Shaping an antibody Fv against a bacterial DsrE family protein

The target, a DsrE family protein: MNTLIIINDPPYGTERLYNGLRLAHALLKREGDVTVFLMGDAVSGAKAGQKTPDGFYNVERMVKRVTTKGRVLLCGTCMDARGIIGEEVVKGAERSTMDALAEITEQADKVLVF

The starting Fv: VH: QVQLVQSGAEVKKPGASVKVSCKASGYTFTKYFFNWVRQAPRQGLEWMGMIGRSPTLIRYAQKFKDRVTMTRDTSTSTVYMELSSLRSEDTAVYYCARDHVRGGLITYFDYWGQGTLVTVSS VL: DIVMTQTPLSLSVTPGQPASISCRSSESLLDYDGDNDLYWYLHKPGQPPQLLIYLASNRFSGVPDRFSGSGSGTDFTLKISRVEAEDVGVYYCMQIYDPEATFGGGTKVEIK

Computed backbone of the complex, before any changes:
């Protein structure tokens, strides 16, 4: 089963990005095919070098876990608008487009928006 | 009985390419990810990359990103690794390994091919 | 990349005696759900590598009880309670927490 998870909210400002990634992890554990598409402020969650205190969740680490067995795609124009370049993004996360999102949406079995 | 059988040893000149095959049997081929690992003489194990259940999910180690291509063929239950622009330091035994995904996101290589020696010499 | 550092580089062990191998990672391998993404492999002469331990402490199917793994975060240990002749080979730790998996440099275990 193909699941598309679209996330709009920034890291650490609300829990929507965190919860969207938790759902992605749970679906991957069920041997599902998962694509996470980060839009708007959510693209900042894929920046490399995030440091959080021990005992606190780390969005970069959660994104990296999705890329182990799933896809993480980033809205390219959203990155440009925020001055985020490819070298600053965690390995495994990929720059993408709205046209690609449209194709993935048409082919997904489930589409969820956070 | 899970088996991974690799193609035979190869001798190549610098600048050439090599394509190693790994034929799987004894399980549902399409449900598993595959990884490639090499070992140069007198050196440790080095991960090269992974190919997922879908041909769009591929991860290459940065060291090999520009020279390696991994593919899979469901009709023959075979995965391939092609390494181009060969150098003498690419002399190694190349292993395919089945990646187990059941029970979490966690990756471990439960079954390995027998290894394929690739020798790069002028 | 996450760097994996193994010590010692080699061990020469009297049969029946214990052995201990250390592995350190440059970053924490502890996942948000409590698993340590650390694996131990044995590469015996003339054979492909074989999995011994997954998730730092779980023995893979068919692996003898004399093998045990422990540790969390960045510091991990593989112990062999009583080394046997069949245990000769090179032991590797591996992480795949990062989408680019990396192995430690290896620890060669030999019988005295």
């Amino acid at each position: 089963m193909n699941t598309l998870i679209i996330i709009n909210d920034p890291p650490y400002g609300t829990e929507r990005l965190y919860n969207g990634l938790r759902l992605a992890h749970a679906l991957l554990k069920r041997e599902g095919d998962v694509t996470v598409f980060l839009m708007g402020d959510a693209v900042s969650g894929a920046k490399a070098g995030q440091k959080t205190p021990d005992g606190f969740y780390n969005v970069e680490r959660m994104v990296k876990r999705v890329t182990t067995k799933g896809r993480v795609l980033l809205c390219g124009t959203c990155m440009d608008a925020r001055g985020i370049i490819g070298e600053e993004v965690v390995k495994g996360a990929e720059r993408s487009t709205m046209d690609a999102l449209a194709e993935i949406t048409e082919q997904a079995d489930k589409v969820l928006v956070f | 009985q899970v088996q991974l059988v690799q193609s035979g040893a190869e001798v190549k000149k610098p600048g050439a390419s090599v394509k190693v095959s790994c034929k799987a049997s004894g399980y549902t081929f399409t449900k598993y990810f595959f990884n490639w690992v090499r070992q140069a003489p007198r050196q440790g194990l080095e991960w090269m990359g992974m190919i997922g259940r879908s041909p769009t999910l591929i991860r290459y180690a940065q060291k090999f990103k520009d020279r390696v291509t991994m593919t899979r063929d469901t009709s023959t239950s075979t995965v391939y690794m092609e390494l181009s622009s060969l150098r003498s330091e690419d002399t190694a035994v190349y292993y395919c390994a089945r990646d187990h995904v059941r029970g979490g996101l966690i990756t471990y290589f439960d079954y390995w091919g027998q290894g394929t020696l690739v020798t790069v010499s002028s | 990349d996450i760097v994996m550092t193994q010590t010692p580089l080699s061990l020469s062990v009297t049969p029946g005696q214990p052995a201990s191998i250390s592995c350190r990672s440059s970053e924490s391998l502890l996942d948000y759900d409590g698993d340590n993404d650390l694996y131990w492999y044995l590469h015996k002469p003339g054979q492909p590598p074989q999995l011994l331990i997954y998730l730092a402490s779980n023995r893979f199917s068919g692996v003898p009880d004399r093998f045990s793994g422990s540790g969390s975060g960045t510091d991990f240990t593989l112990k062999i309670s009583r080394v046997e002749a069949e245990d000769v080979g090179v032991y590797y730790c591996m992480q795949i927490y990062d989408p680019e998996a990396t192995f430690g440099g290896g620890t060669k275990v030999e019988i005295k």

HC and LC mark the antibody's heavy and light chains, each numbered sequentially, and residues with neither label belong to the target. All structures and effects on binding here are computed, not measured.

The site is mostly helical and strongly basic. Light-chain carboxylates meet Lys29, Lys64, Arg65 and Lys91, while HC Phe33 and HC Asp99 engage Lys69. Heavy-chain arginines answer the acidic Glu31, Asp33 and Glu94. Each candidate is built on the best design so far, the reference, and compared with it.

We begin with LC p.Tyr97Leu, and predicted affinity is about the same. This CDR-L3 tyrosine hydrogen-bonds to Arg61 and lies against both Arg61 and Arg65. Leucine only grazes them, so the ring appears dispensable here. We keep the starting design.

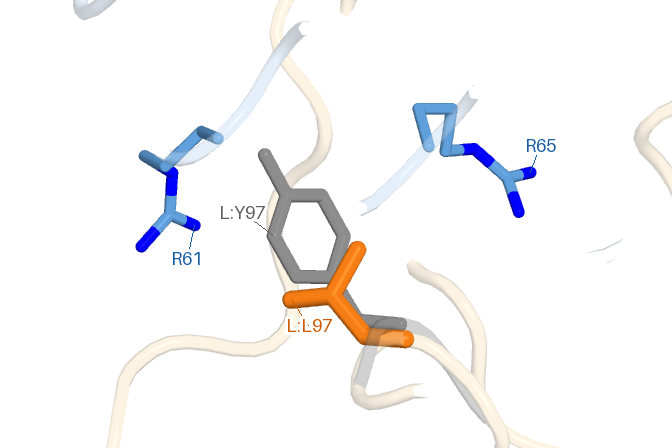
LC p.Tyr97Leu beside Arg61 and Arg65, with the old side chain gray, the new one orange and target residues blue. Each close-up shows one of several predicted models, with close polar atoms joined by dashes; the text goes by what most predictions agree on, which may be fewer bonds.

The second candidate, HC p.Met50Ser + LC p.Asp98Tyr, leaves predicted affinity level. Serine gives up methionine's faint contact with Thr68, while tyrosine settles against Lys64. Elsewhere, HC Arg53 loses its hydrogen bond to the Glu31 backbone, so gains and losses may cancel.

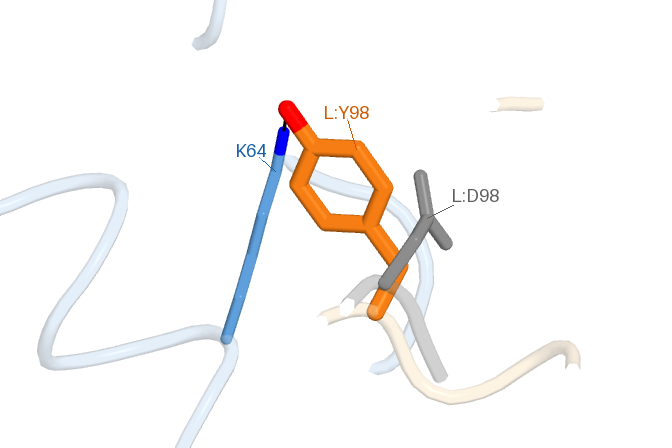
LC p.Asp98Tyr beside target Lys64.

With HC p.Leu57Ile + HC p.Ile106Val, predicted affinity holds steady. In CDR-H2, HC residue 57 shifts from Lys69 and Gly70 to Gly70 and Arg71, and HC residue 106 still only brushes Lys69. Both replacements preserve hydrophobic character, which probably explains the tolerance.

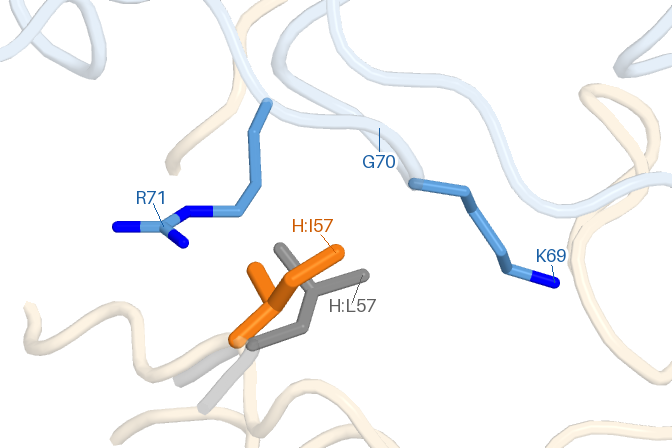
HC p.Leu57Ile with target Lys69, Gly70 and Arg71.

Next comes HC p.Phe33Asn + LC p.Tyr97Asn, and predicted affinity decreases. The heavy-chain ring had rested on Lys69 and the light-chain ring on Arg61 and Arg65, whereas the asparagines hardly reach the target. Aromatic faces suit the long side chains of lysine and arginine, so losing them plausibly costs something, though we cannot divide the blame. The pair is dropped.

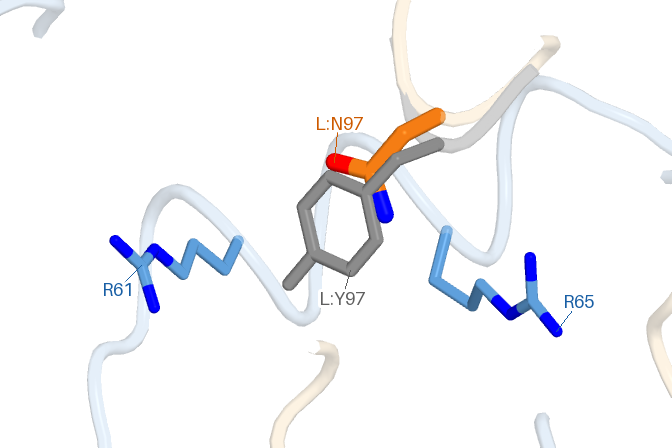
LC p.Tyr97Asn with target Arg61 and Arg65.

HC p.Leu57Val + LC p.Asp33Glu makes no real difference to predicted affinity. Valine, like isoleucine, trades Lys69 for Arg71 and stays against Gly70. Glutamate preserves the salt bridge to Lys29, suggesting that either length of acid will serve.

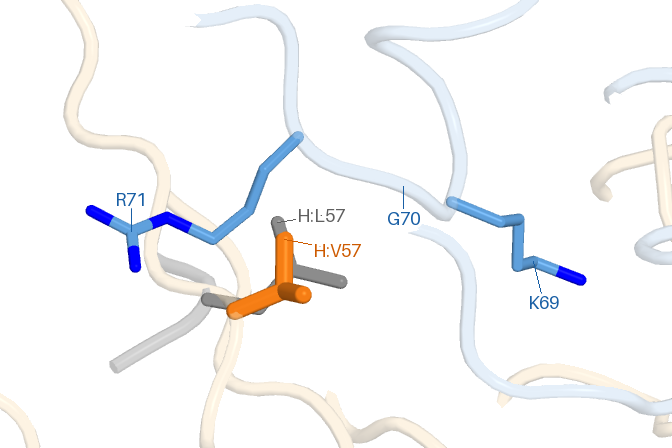
HC p.Leu57Val near target Lys69, Gly70 and Arg71.

For HC p.Gly104Gln + LC p.Asp98Tyr, predicted affinity is essentially unchanged. Glutamine skims Lys29, as glycine did. Tyrosine again leans on Lys64, but LC Glu27 loses its salt bridge to that lysine, perhaps an even exchange.

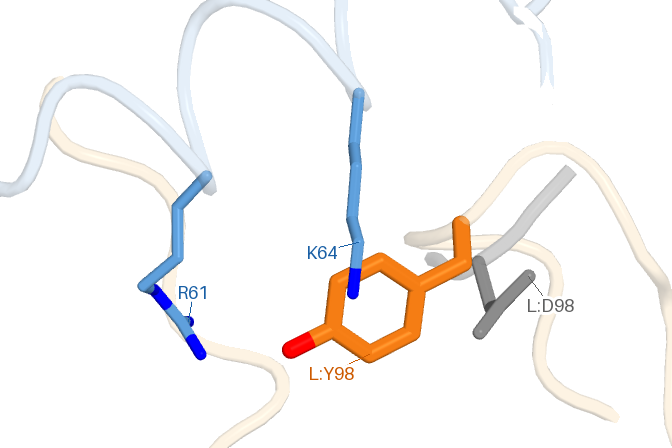
LC p.Asp98Tyr with target Arg61 and Lys64.

Now take HC p.His100Glu + LC p.Tyr97Glu. Predicted affinity stays about where it was. HC residue 100 gains a hydrogen bond to Lys69 through its backbone. The light-chain glutamate forms a salt bridge with Arg61, which may offset the lost tyrosine contacts, while the bridge from LC Glu27 to Lys64 disappears.

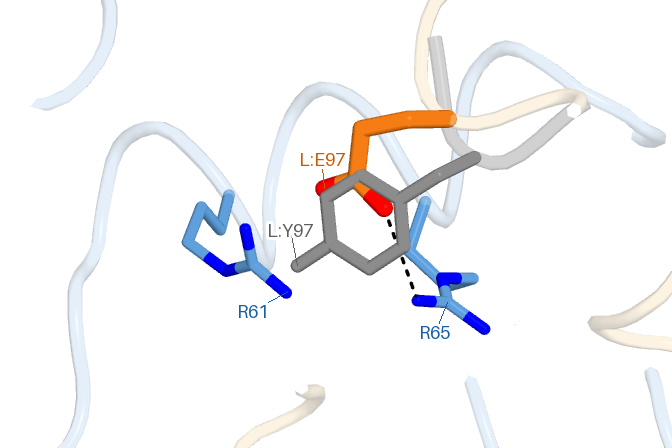
LC p.Tyr97Glu beside target Arg61 and Arg65.

The single replacement HC p.Arg59Asn yields similar predicted affinity. Arginine had bridged to Glu94 and hydrogen-bonded to the backbones of Thr67 and Gly70. Asparagine keeps only the Thr67 bond, and the HC Gly104 backbone gains one to Lys69. The Glu94 salt bridge seems optional.

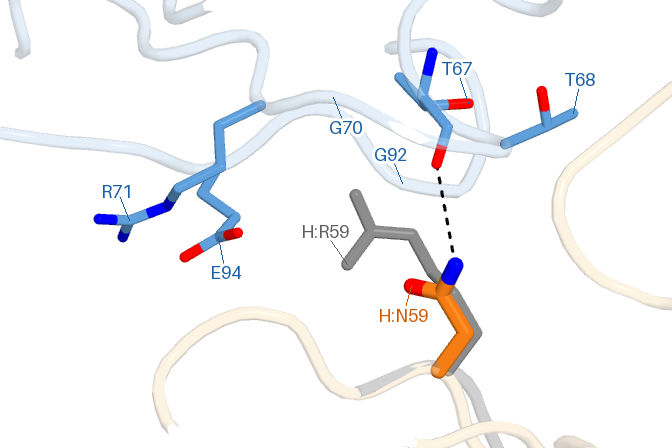
HC p.Arg59Asn among target Thr67, Gly70, Glu94 and their neighbors.

With HC p.Arg102Lys + LC p.Tyr32Glu, predicted affinity neither clearly increases nor decreases. Lysine fails to maintain arginine's salt bridge to Glu31. LC residue 32 moves from His25 to Met62, and its new charge finds no salt bridge despite the basic surroundings. These contacts do not readily explain the even result.

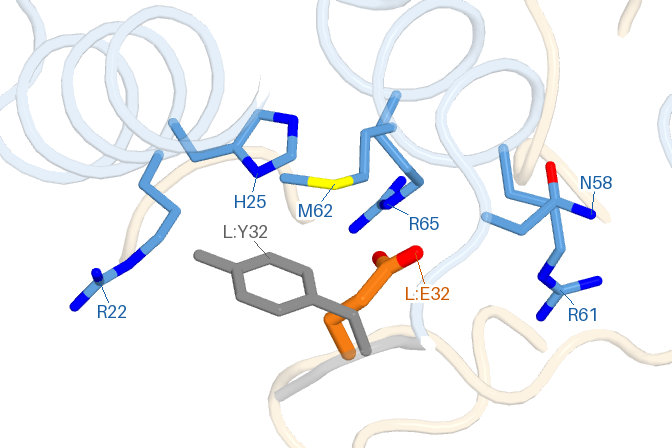
LC p.Tyr32Glu with target residues including Arg22, His25, Met62 and Arg65.

HC p.Phe33Trp + HC p.Val101Tyr roughly matches the reference in predicted affinity. Tryptophan keeps an aromatic face on Lys69. Tyrosine retains valine's contact with that lysine and also reaches Glu31, forming a hydrogen bond. Larger rings evidently fit, but extra contacts need not bring a gain.

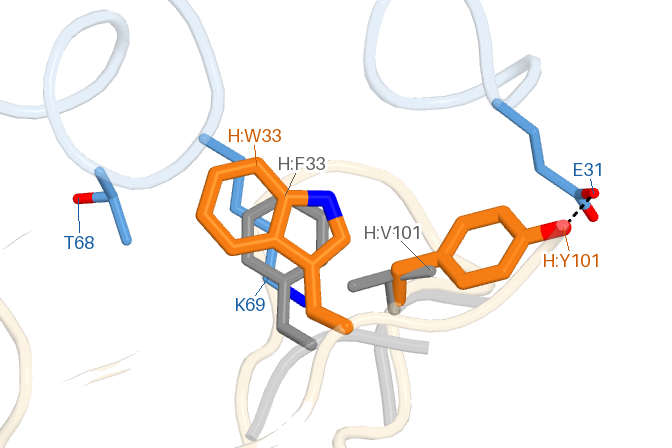
HC p.Phe33Trp + HC p.Val101Tyr with target Glu31, Thr68 and Lys69.

Then comes HC p.Leu105Val + LC p.Tyr97Leu, with no appreciable change in predicted affinity. The shorter valine keeps Leu28 and Arg65 but loses His25. The light-chain leucine keeps Arg65 but loses Arg61. The remaining nonpolar contact may suffice. Our reference is still the starting design.

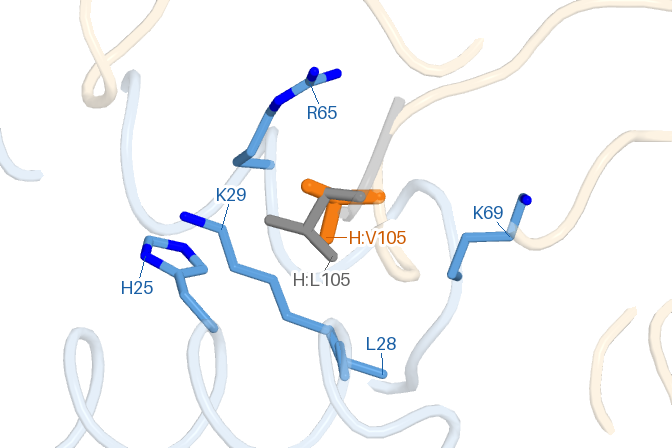
HC p.Leu105Val near target His25, Leu28 and Arg65.

With HC p.Leu105Ile + LC p.Tyr32Met, predicted affinity increases. Isoleucine touches His25, Leu28 and Arg65, just as leucine did. Methionine exchanges tyrosine's contact with His25 for Arg22 and Met62, and neighboring LC Asp33 gains a hydrogen bond to His25. A flexible, nonpolar side chain may fit this helical surface better than tyrosine or glutamate, but neither replacement is tested alone. Both go forward in the new reference.

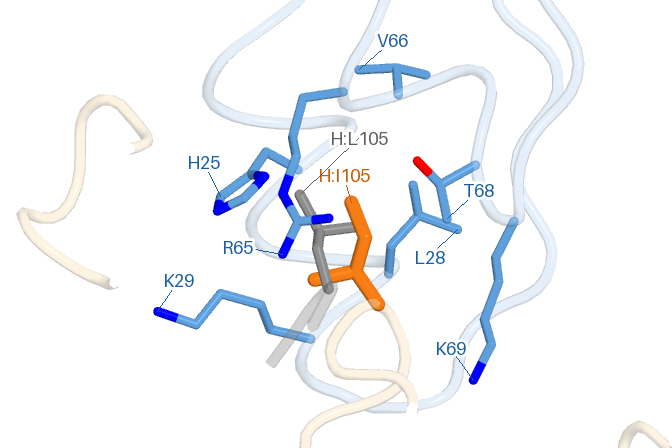
HC p.Leu105Ile among target His25, Leu28, Arg65 and nearby residues.

On that background, HC p.Phe33Val + LC p.Tyr97Gly sharply decreases predicted affinity. Valine loses Lys69, and glycine gives up tyrosine's hydrogen bonds and its close fit against Arg61 and Arg65. Arg65 also loses its salt bridge with LC Asp31 and its bond to the LC Ile96 backbone. Once more both rings are gone, and glycine may additionally loosen the loop. The reference stands.

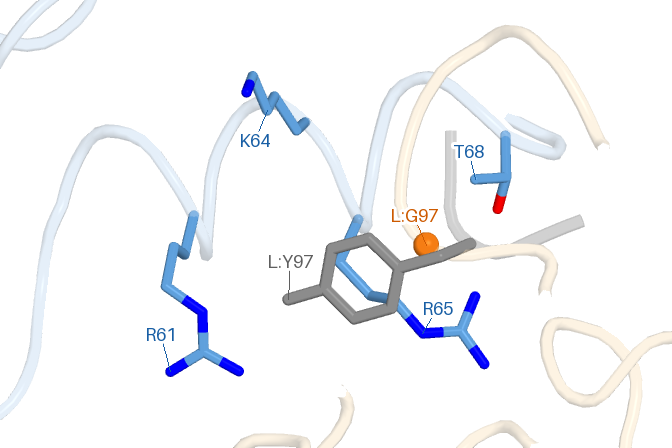
LC p.Tyr97Gly with target Arg61, Lys64, Arg65 and Thr68.

For HC p.Gly104His, predicted affinity increases over the reference. Glycine made only glancing contacts, whereas histidine lies against Arg30 and hydrogen-bonds to it. HC Lys31 gains a salt bridge to Glu31, although hydrogen bonds from HC Arg102 to Glu31 and HC Thr107 to Lys69 are lost. Glutamine here, in a paired candidate, neither engaged Arg30 nor brought a gain, so reaching that residue may be what counts. This candidate becomes the reference.

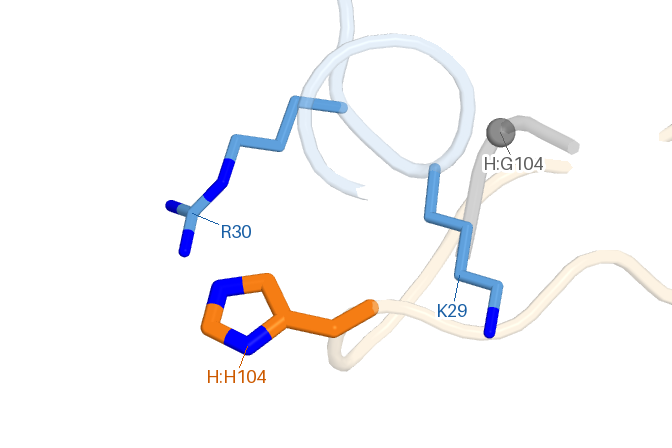
HC p.Gly104His near target Lys29 and Arg30, with the old binder laid onto the new pose.

The best design overall therefore carries HC p.Gly104His + HC p.Leu105Ile + LC p.Tyr32Met. Its predicted affinity exceeds that of the start, and its modelled interface is moderately confident.

Its sequence: VH: QVQLVQSGAEVKKPGASVKVSCKASGYTFTKYFFNWVRQAPRQGLEWMGMIGRSPTLIRYAQKFKDRVTMTRDTSTSTVYMELSSLRSEDTAVYYCARDHVRGHIITYFDYWGQGTLVTVSS VL: DIVMTQTPLSLSVTPGQPASISCRSSESLLDMDGDNDLYWYLHKPGQPPQLLIYLASNRFSGVPDRFSGSGSGTDFTLKISRVEAEDVGVYYCMQIYDPEATFGGGTKVEIK

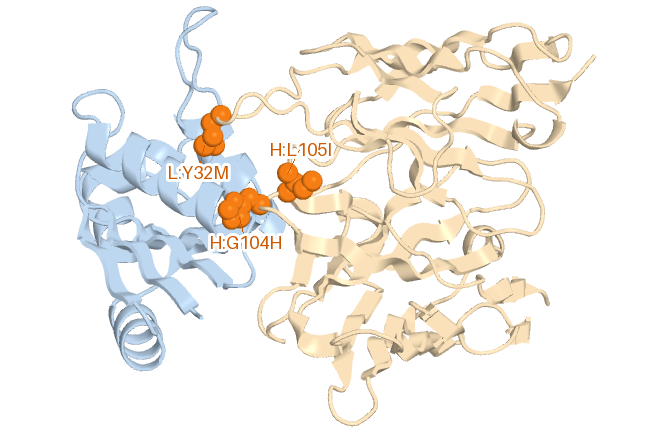
The final complex, with the target pale blue, the binder pale orange and the side chains that differ from the start as orange spheres.

So what does this target want? The predictions favor an acidic surface facing its basic one: LC Asp31 and LC Asp37 at Arg65, LC Asp33 and LC Asp35 at Lys29, further light-chain acids at Lys64 and Lys91, and HC Asp99 at Lys69. Basic HC Lys31 and HC Arg53 complement the target's Glu31 and Asp33.

They also favor histidine at HC 104, against Arg30, and methionine at LC 32, which finally touches Arg22, His25, Met62 and Arg65. The methionine is supported only alongside isoleucine at HC 105, which itself has no clear contact in the final model. HC 57 accepts several aliphatic side chains, and HC 59 need not be charged.

The thing to avoid is replacing the rings at HC 33 and LC 97 together with small side chains. Leucine or glutamate is tolerated at LC 97 while HC Phe33 remains, but HC 33 never loses its ring alone. The predictions thus favor keeping an aromatic face on Lys69 and a side chain at LC 97 long enough to reach Arg61 or Arg65.